# Designing an antibody against phosphoribosyl-AMP cyclohydrolase

The target is bacterial phosphoribosyl-AMP cyclohydrolase, an enzyme of histidine biosynthesis. The site, mostly loops, is approached by an antibody Fv.

Target sequence: MTLDPQIAARLKRNADGLVTAVVQERGSKDVLMVAWMDDAALARTLETREATYYSRSRGQQWVKGETSGHTQYVHSVRLDCDGDTVLLTVDQVGGACHTGDHSCFDADVLLHPQD

Starting Fv: VH: EVQLQESGPSLVKPSQTLSLTCSVTGDSITDGNWSWIRKFPGNKLEYMGYIDDKGKAEYHPSLKSRISITRDTSKNQYYLQLNSVTTEDTATYYCARGQLEYWGQGTSVTVSS VL: DIVLTQSPATLSVTPGDSVSLSCRASQSVGHFFHWYQQKSHESPRLLIKYAEQLLSGIPSRFSGSGSGTDFTLSINSVETEDFGMYFCQQNRQLLPTFGGGTKLEIK

In silico complex, binder last:
Amino acid sequence: MTLDPQIAARLKRNADGLVTAVVQERGSKDVLMVAWMDDAALARTLETREATYYSRSRGQQWVKGETSGHTQYVHSVRLDCDGDTVLLTVDQVGGACHTGDHSCFDADVLLHPQD
Amino acid sequence: EVQLQESGPSLVKPSQTLSLTCSVTGDSITDGNWSWIRKFPGNKLEYMGYIDDKGKAEYHPSLKSRISITRDTSKNQYYLQLNSVTTEDTATYYCARGQLEYWGQGTSVTVSS
Amino acid sequence: DIVLTQSPATLSVTPGDSVSLSCRASQSVGHFFHWYQQKSHESPRLLIKYAEQLLSGIPSRFSGSGSGTDFTLSINSVETEDFGMYFCQQNRQLLPTFGGGTKLEIK
Repeated sequence: MTLDPQIAARLKRNADGLVTAVVQERGSKDVLMVAWMDDAALARTLETREATYYSRSRGQQWVKGETSGHTQYVHSVRLDCDGDTVLLTVDQVGGACHTGDHSCFDADVLLHPQD
Repeated sequence: EVQLQESGPSLVKPSQTLSLTCSVTGDSITDGNWSWIRKFPGNKLEYMGYIDDKGKAEYHPSLKSRISITRDTSKNQYYLQLNSVTTEDTATYYCARGQLEYWGQGTSVTVSS
Repeated sequence: DIVLTQSPATLSVTPGDSVSLSCRASQSVGHFFHWYQQKSHESPRLLIKYAEQLLSGIPSRFSGSGSGTDFTLSINSVETEDFGMYFCQQNRQLLPTFGGGTKLEIK
């Protein structure tokens, strides 16, 4: 899919042509995961509301949950003020992390919350 | 294009184990979610369970005690076993991929003495 | 489990009529809701995903609406090829459930 030129002009991509995607759960606002998007992944996400990311290790797009059923329906997409990060607000089926956890940030706590 | 084909016996006696095979072409069963669904007489659909890309299976709670879904990646096949069948397990059994966008043609299974 | 209740159970119409099929969920499924058609001797066919998104190749006379718990499939000017069973399905949970179906039949 081709990204809307007006949106494409606002993106600040890294050296690999990617922007950061921060993914939060609708309602709770929990941060579920962080991923990369190229222009085609962002275009597909905007058009279909199926959260689509770019895998650096595989060099290709992937639709979240296509292989596991842990899908993400995209409620909204917002661009940060300098254009290098998008925020996806999603409805998440099952856990968002490949470990099965609700959030990828459940994996390892480096500093525990204060009471 | 992904194609799925069910195979197995059309008649099974009560108390026996129903065993079905889904043969997949056009995609690897290590890519995606692979499901078993059945349609009862009277046109009711029941989602039975799936096997994921890592080979881990999940089952509908009503079947959990007697169902098993497994795979053989070298044959690109996955399997349904349903133990201790009764006449109420008479149905058309389908295999399906992912978010149920691709279905096999279905195989009719009658449970009868 | 999320129970999906379809109504009516049977809908008898003449080609050219416009119809609506209802599906209600026992709890919110958001937009994780889909419609399937099944004609005699065929496998189910996905018509509409995420409540309102028509799949490629599905005629534009089909449309879907709703979110949360109440969903509608509409067929504007039914054609003879449209007769058959219609099922709703939710996948808000990893283990989906189906509605009981609506039979669309010729009057």

On the target, the site comprises the loop from G65 to T71, loop residues E50, V93 and H98, strand residues Y73, D91 and Q92, and helical T48.

HC and LC mark the antibody's heavy and light chains, each numbered sequentially. Every step mutates the reference, meaning the best design so far. All structures, and all judgments of whether binding rises, falls or holds, are computed rather than measured.

## Step 1: LC F32L + R92Y

What happens when one light-chain loop gives up a ring and another receives one?

Result: A large predicted loss, so the starting design remains the reference. LC F32 rests against target Y73, D91 and V93, and LC R92 hydrogen-bonds to the backbone of target Q92. The variant cannot be placed reliably; leucine may cover this patch less well than phenylalanine.

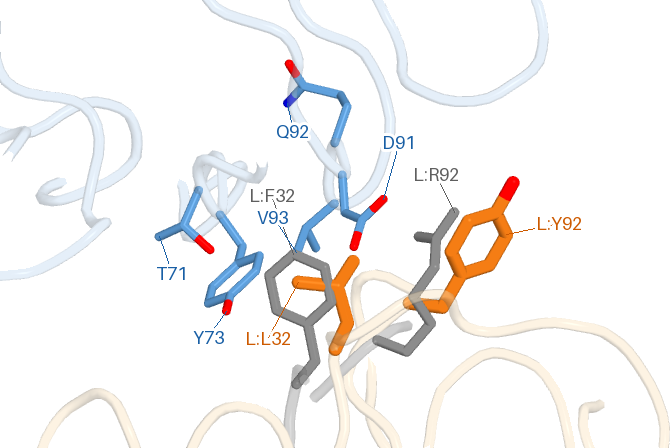
LC F32L + R92Y near target Y73, Q92 and V93, with old side chains gray, new ones orange and target residues blue. Only one of the repeated predictions is pictured each time, with dashes for its possible hydrogen bonds; a bond that most other predictions lack is treated as absent in the text.

## Step 2: HC Q99L + LC F32G + LC Q93L

How do two new leucines and a glycine fare?

Result: The variant ranks far lower and is dropped. Both original glutamines only graze the target, whereas glycine removes the well-packed LC F32 ring. That removal is the likeliest cause, though no dependable pose confirms it.

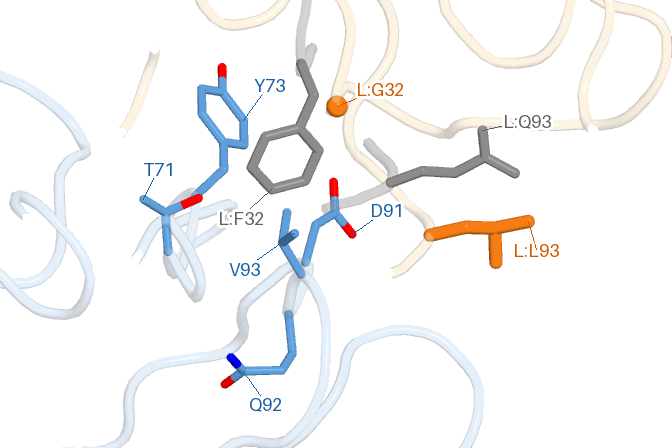
LC F32G + Q93L beside target Y73, D91 and V93.

## Step 3: HC D53Y + LC N91Q

What do larger side chains do at these two polar positions?

Result: They bring a predicted loss, and the reference stays. HC D53 packs against target T67 and hydrogen-bonds to it; tyrosine does neither and merely brushes target H98. LC 91 remains marginal to target V93, so the missing T67 contact plausibly matters more.

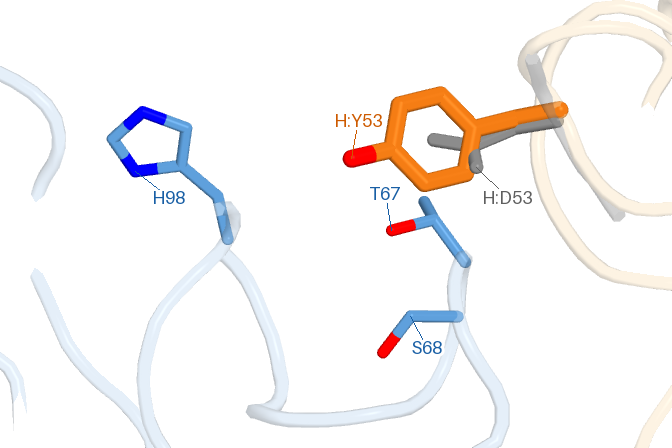
HC D53Y with target T67, S68 and H98.

## Step 4: HC G32D + HC D53E + LC Y50L

What follows from adding one acid, lengthening another and replacing a tyrosine?

Result: The predicted loss is large, and nothing is kept. In the reference, HC G32 and D53 lie by target T67, while LC Y50 leans on target E50 and Y73. With no trustworthy placement, crowding at T67 and removal of the ring are both possible causes.

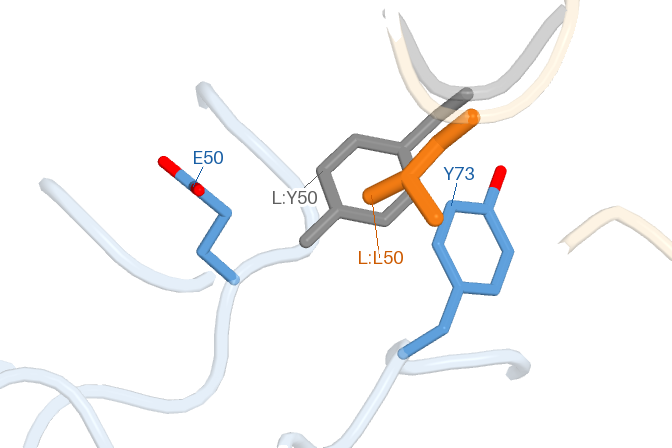
LC Y50L overlaid on the reference pose, by target E50 and Y73.

## Step 5: HC Y50L + LC H31R + LC N91Y

How does a smaller heavy-chain residue combine with two larger light-chain ones?

Result: This combination ranks far lower and is set aside. LC H31 originally contacts target Y73, while HC Y50 and LC N91 skim target S68 and V93, respectively. The added bulk may not fit, but the variant's position is too uncertain to tell.

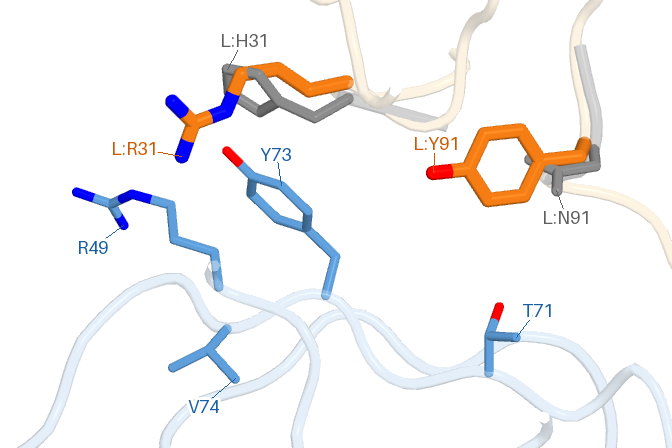
LC H31R + N91Y overlaid on the reference pose, near target R49, T71 and Y73.

## Step 6: LC H31M + Q53N + N91S

What about methionine at LC 31, together with two shorter polar residues?

Result: A predicted gain makes this the new reference. Flexible, nonpolar LC M31 keeps the packing against target Y73, LC N53 still hydrogen-bonds to the backbone of target T48, and LC S91 stays peripheral.

Elsewhere, HC Q99 now packs against target E66, and LC K49 against target E50. On the other hand, LC R92 loses its bond to target Q92, LC L94 leaves target G94, and HC E101 nears the like-charged target E66. The interface may settle better overall, but no single mutation can be credited.

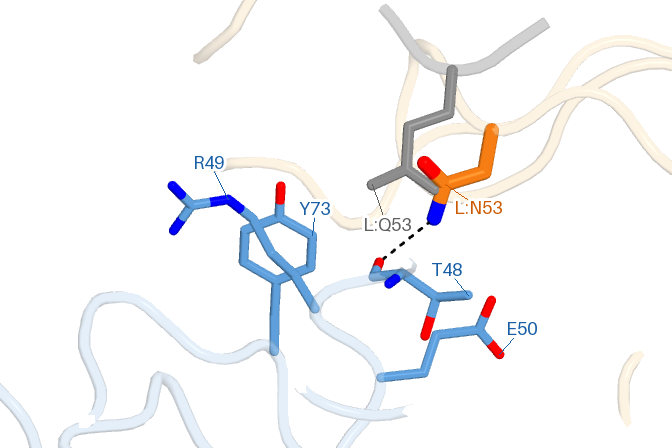
LC Q53N beside target T48, E50 and Y73.

## Step 7: HC Q99S + LC K49V + LC Y50N

What happens when these three side chains shrink?

Result: The design ranks far lower, leaving step 6 as the reference. There, LC K49 forms a salt bridge with target E50, LC Y50 packs alongside, and HC Q99 contacts target E66 and hydrogen-bonds to the G69 backbone. No reliable pose emerges, and valine cannot supply the charge pairing, which may contribute.

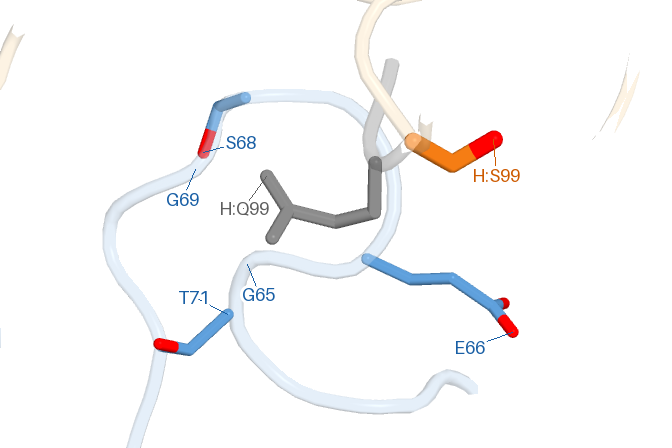
HC Q99S overlaid on the reference pose, near target E66 and G69.

## Step 8: HC G98A + LC Y50F + LC N53V

How does the interface respond to three more hydrophobic residues?

Result: With a large predicted loss, so the reference stands. HC G98 hardly reaches target T67. Phenylalanine removes the LC Y50 hydroxyl, and valine lacks the amide that LC N53 offers the target T48 backbone. Lost polarity may be responsible, although the complex cannot be modelled with confidence.

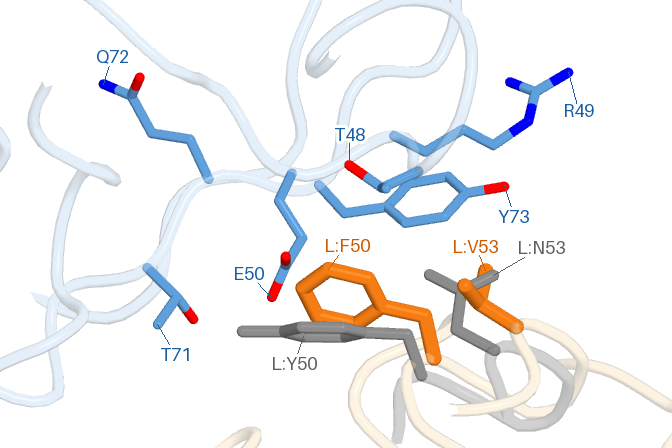
LC Y50F + N53V with target T48, E50 and Y73.

## Step 9: HC G32N + LC F32V + LC L94T

What comes of an added amide and two beta-branched residues?

Result: The variant ranks far lower and is discarded. In the reference, LC F32 and L94 both press on target V93, with L94 also covering target G69 and H70. Smaller residues probably thin this packing, but without a credible pose, an effect of HC N32 near target T67 cannot be excluded.

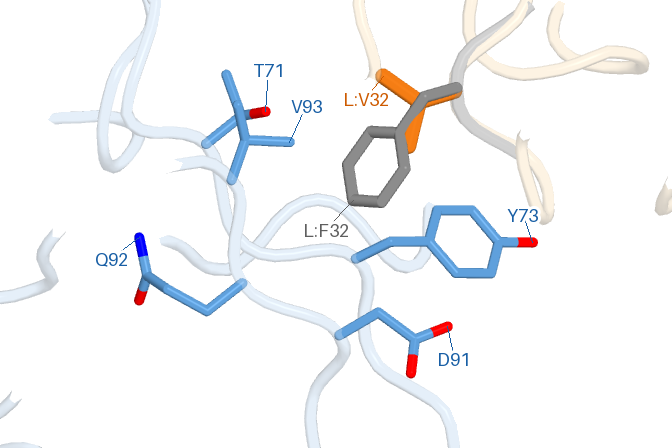
LC F32V overlaid on the reference pose, by target Y73, D91 and V93.

## Step 10: HC R97Y + LC F32L + LC Y50F

How do two earlier light-chain mutations behave alongside a heavy-chain tyrosine?

Result: They give a large predicted loss and are not retained. LC L32 holds target V93 but loses T71, Y73 and D91. LC F50 preserves its packing, HC 97 still only brushes target T67, and HC E101 is no longer close to target E66. Reduced coverage at LC 32 is the clearest suspect, in keeping with the glycine and valine variants.

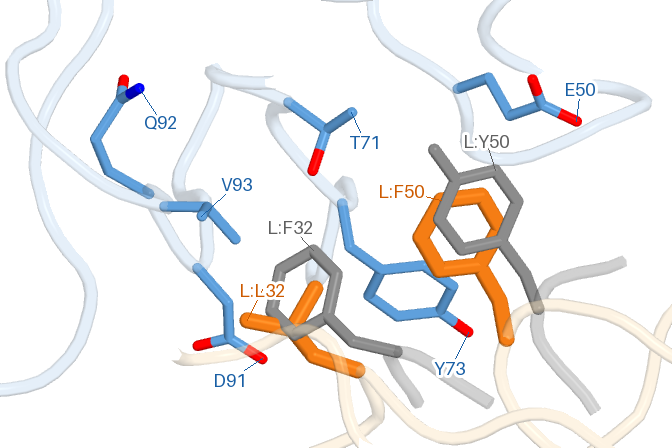
LC F32L + Y50F near target E50, Y73 and V93.

## Step 11: HC N33L + LC Y50D

What if an amide becomes nonpolar and a ring becomes an acid?

Result: The pair ranks far below the reference, which stays. HC N33 normally hydrogen-bonds to the backbone of target T67 and S68. Leucine's side chain cannot hydrogen-bond, and LC D50 could repel target E50. Both explanations are tentative because the variant has no secure placement.

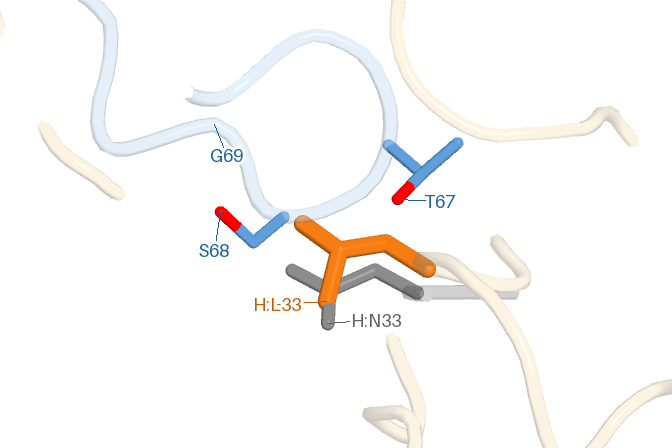
HC N33L overlaid on the reference pose, beside target T67, S68 and G69.

## Step 12: HC G32A + HC Q99V + LC G30S

What happens when two glycines acquire small side chains and a glutamine becomes valine?

Result: The design ranks higher and becomes the reference. HC A32 packs against target T67, which glycine scarcely reached, and LC S30 adds a hydrogen bond to target D91. HC V99 keeps the packing on target E66, trading the bond to target G69 for a backbone-to-backbone bond with E66. The small additions seem to fill available space, though their contributions cannot be separated.

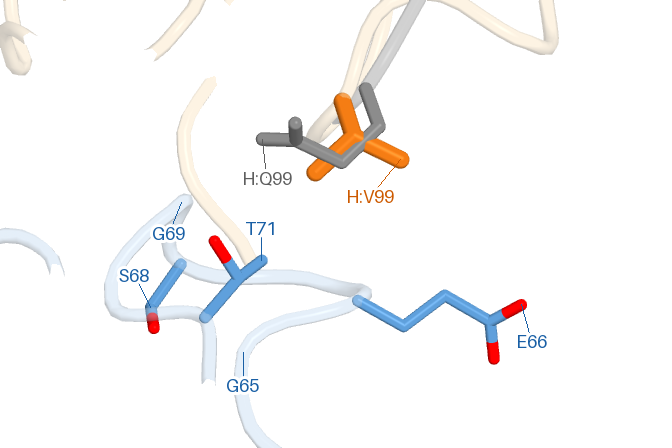
HC Q99V with target G65, E66 and G69.

## Step 13: HC G98A + LC P96Y

How does alanine at HC 98 fare with a different partner mutation?

Result: The outcome is a predicted gain, and both are carried forward. HC A98 now sits against target T67 and LC Y96 lightly touches target G69, while HC V99 loses its backbone bond to target E66. The extra methyl may improve packing, which also suggests that the loss in step 8 owed more to its light-chain mutations.

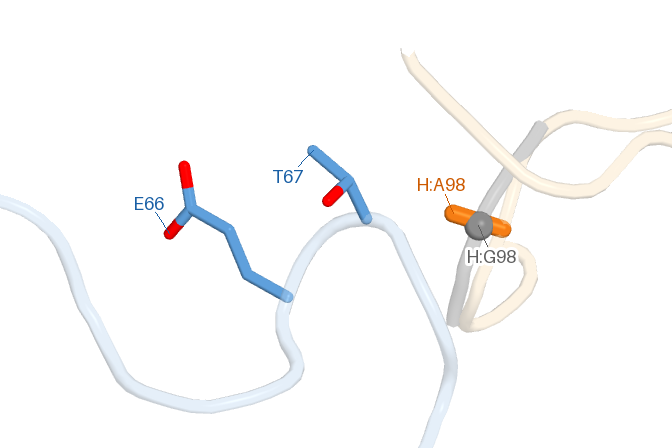
HC G98A beside target E66 and T67.

## Step 14: HC N33H + HC A98Y + LC Y50R

What do two heavy-chain rings and a light-chain arginine bring?

Result: A large predicted loss, so step 13 remains the reference. HC N33 and A98 fit closely around target T67 and S68, where rings may be too bulky. Arginine might complement target E50 but sacrifices the aromatic contact with target Y73. No convincing pose is available to test either idea.

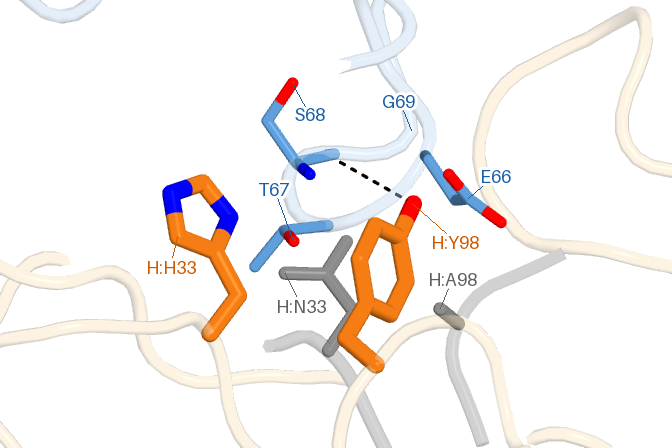
HC N33H + A98Y near target E66, T67 and S68.

## Step 15: HC K54R + HC V99K + LC R92K

What is the effect of adding a positive charge and exchanging two basic residues?

Result: The variant ranks lower and is not adopted. HC K99 forms salt bridges with target E50 and E66, HC R54 keeps the bond to the target H98 backbone, and LC K92 stays marginal. LC N53, however, loses a hydrogen bond to target E50. The contacts alone do not explain the drop; stripping water from lysine may cost more than the bridges return.

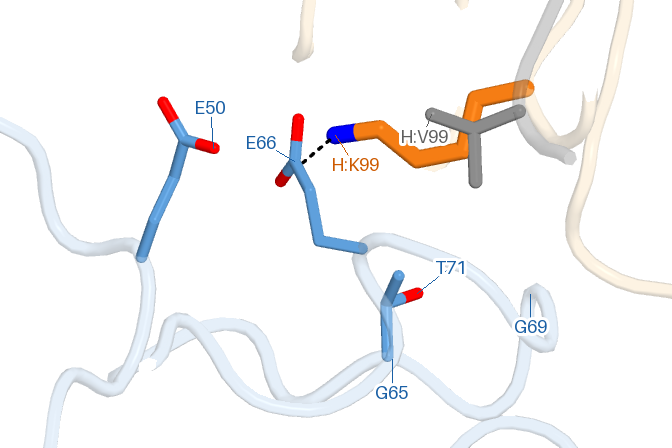
HC V99K with target E50, E66 and T71.

## Which design ranks highest?

The step 13 design does, with a large predicted gain over the start. It carries HC G32A + G98A + Q99V and LC G30S + H31M + Q53N + N91S + P96Y.

Final Fv: VH: EVQLQESGPSLVKPSQTLSLTCSVTGDSITDANWSWIRKFPGNKLEYMGYIDDKGKAEYHPSLKSRISITRDTSKNQYYLQLNSVTTEDTATYYCARAVLEYWGQGTSVTVSS VL: DIVLTQSPATLSVTPGDSVSLSCRASQSVSMFFHWYQQKSHESPRLLIKYAENLLSGIPSRFSGSGSGTDFTLSINSVETEDFGMYFCQQSRQLLYTFGGGTKLEIK

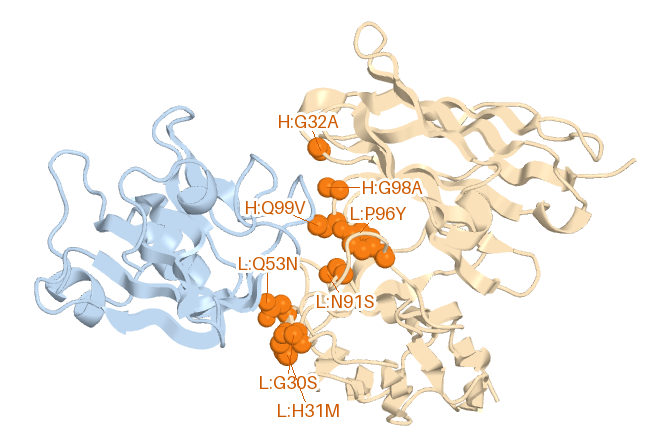
The whole final complex, with the target pale blue, the binder pale orange and side chains that differ from the start as orange spheres.

## What does this target want from a binder?

Every step combines mutations, so preferences at single positions are inferred.

On the light chain, the predictions favor broad aromatic packing: LC F32 across target T71, Y73, D91 and V93, and LC Y50 against target E50 and Y73, flanked by nonpolar LC M31 and L94. Polar contacts surround this patch. LC K49 pairs with target E50, LC N53 bonds to target T48 and E50, and LC S30 to target D91.

On the heavy chain, they favor compact residues along the target's E66 to S68 stretch: alanines at HC 32 and 98, valine at HC 99, and hydrogen-bonding HC N33. HC K54 reaches the target H98 backbone.

The predictions disfavor combinations that replace LC F32 or Y50, remove the polar contacts, or put bulky residues near target T67. Even extra salt bridges do not ensure a gain in predicted binding.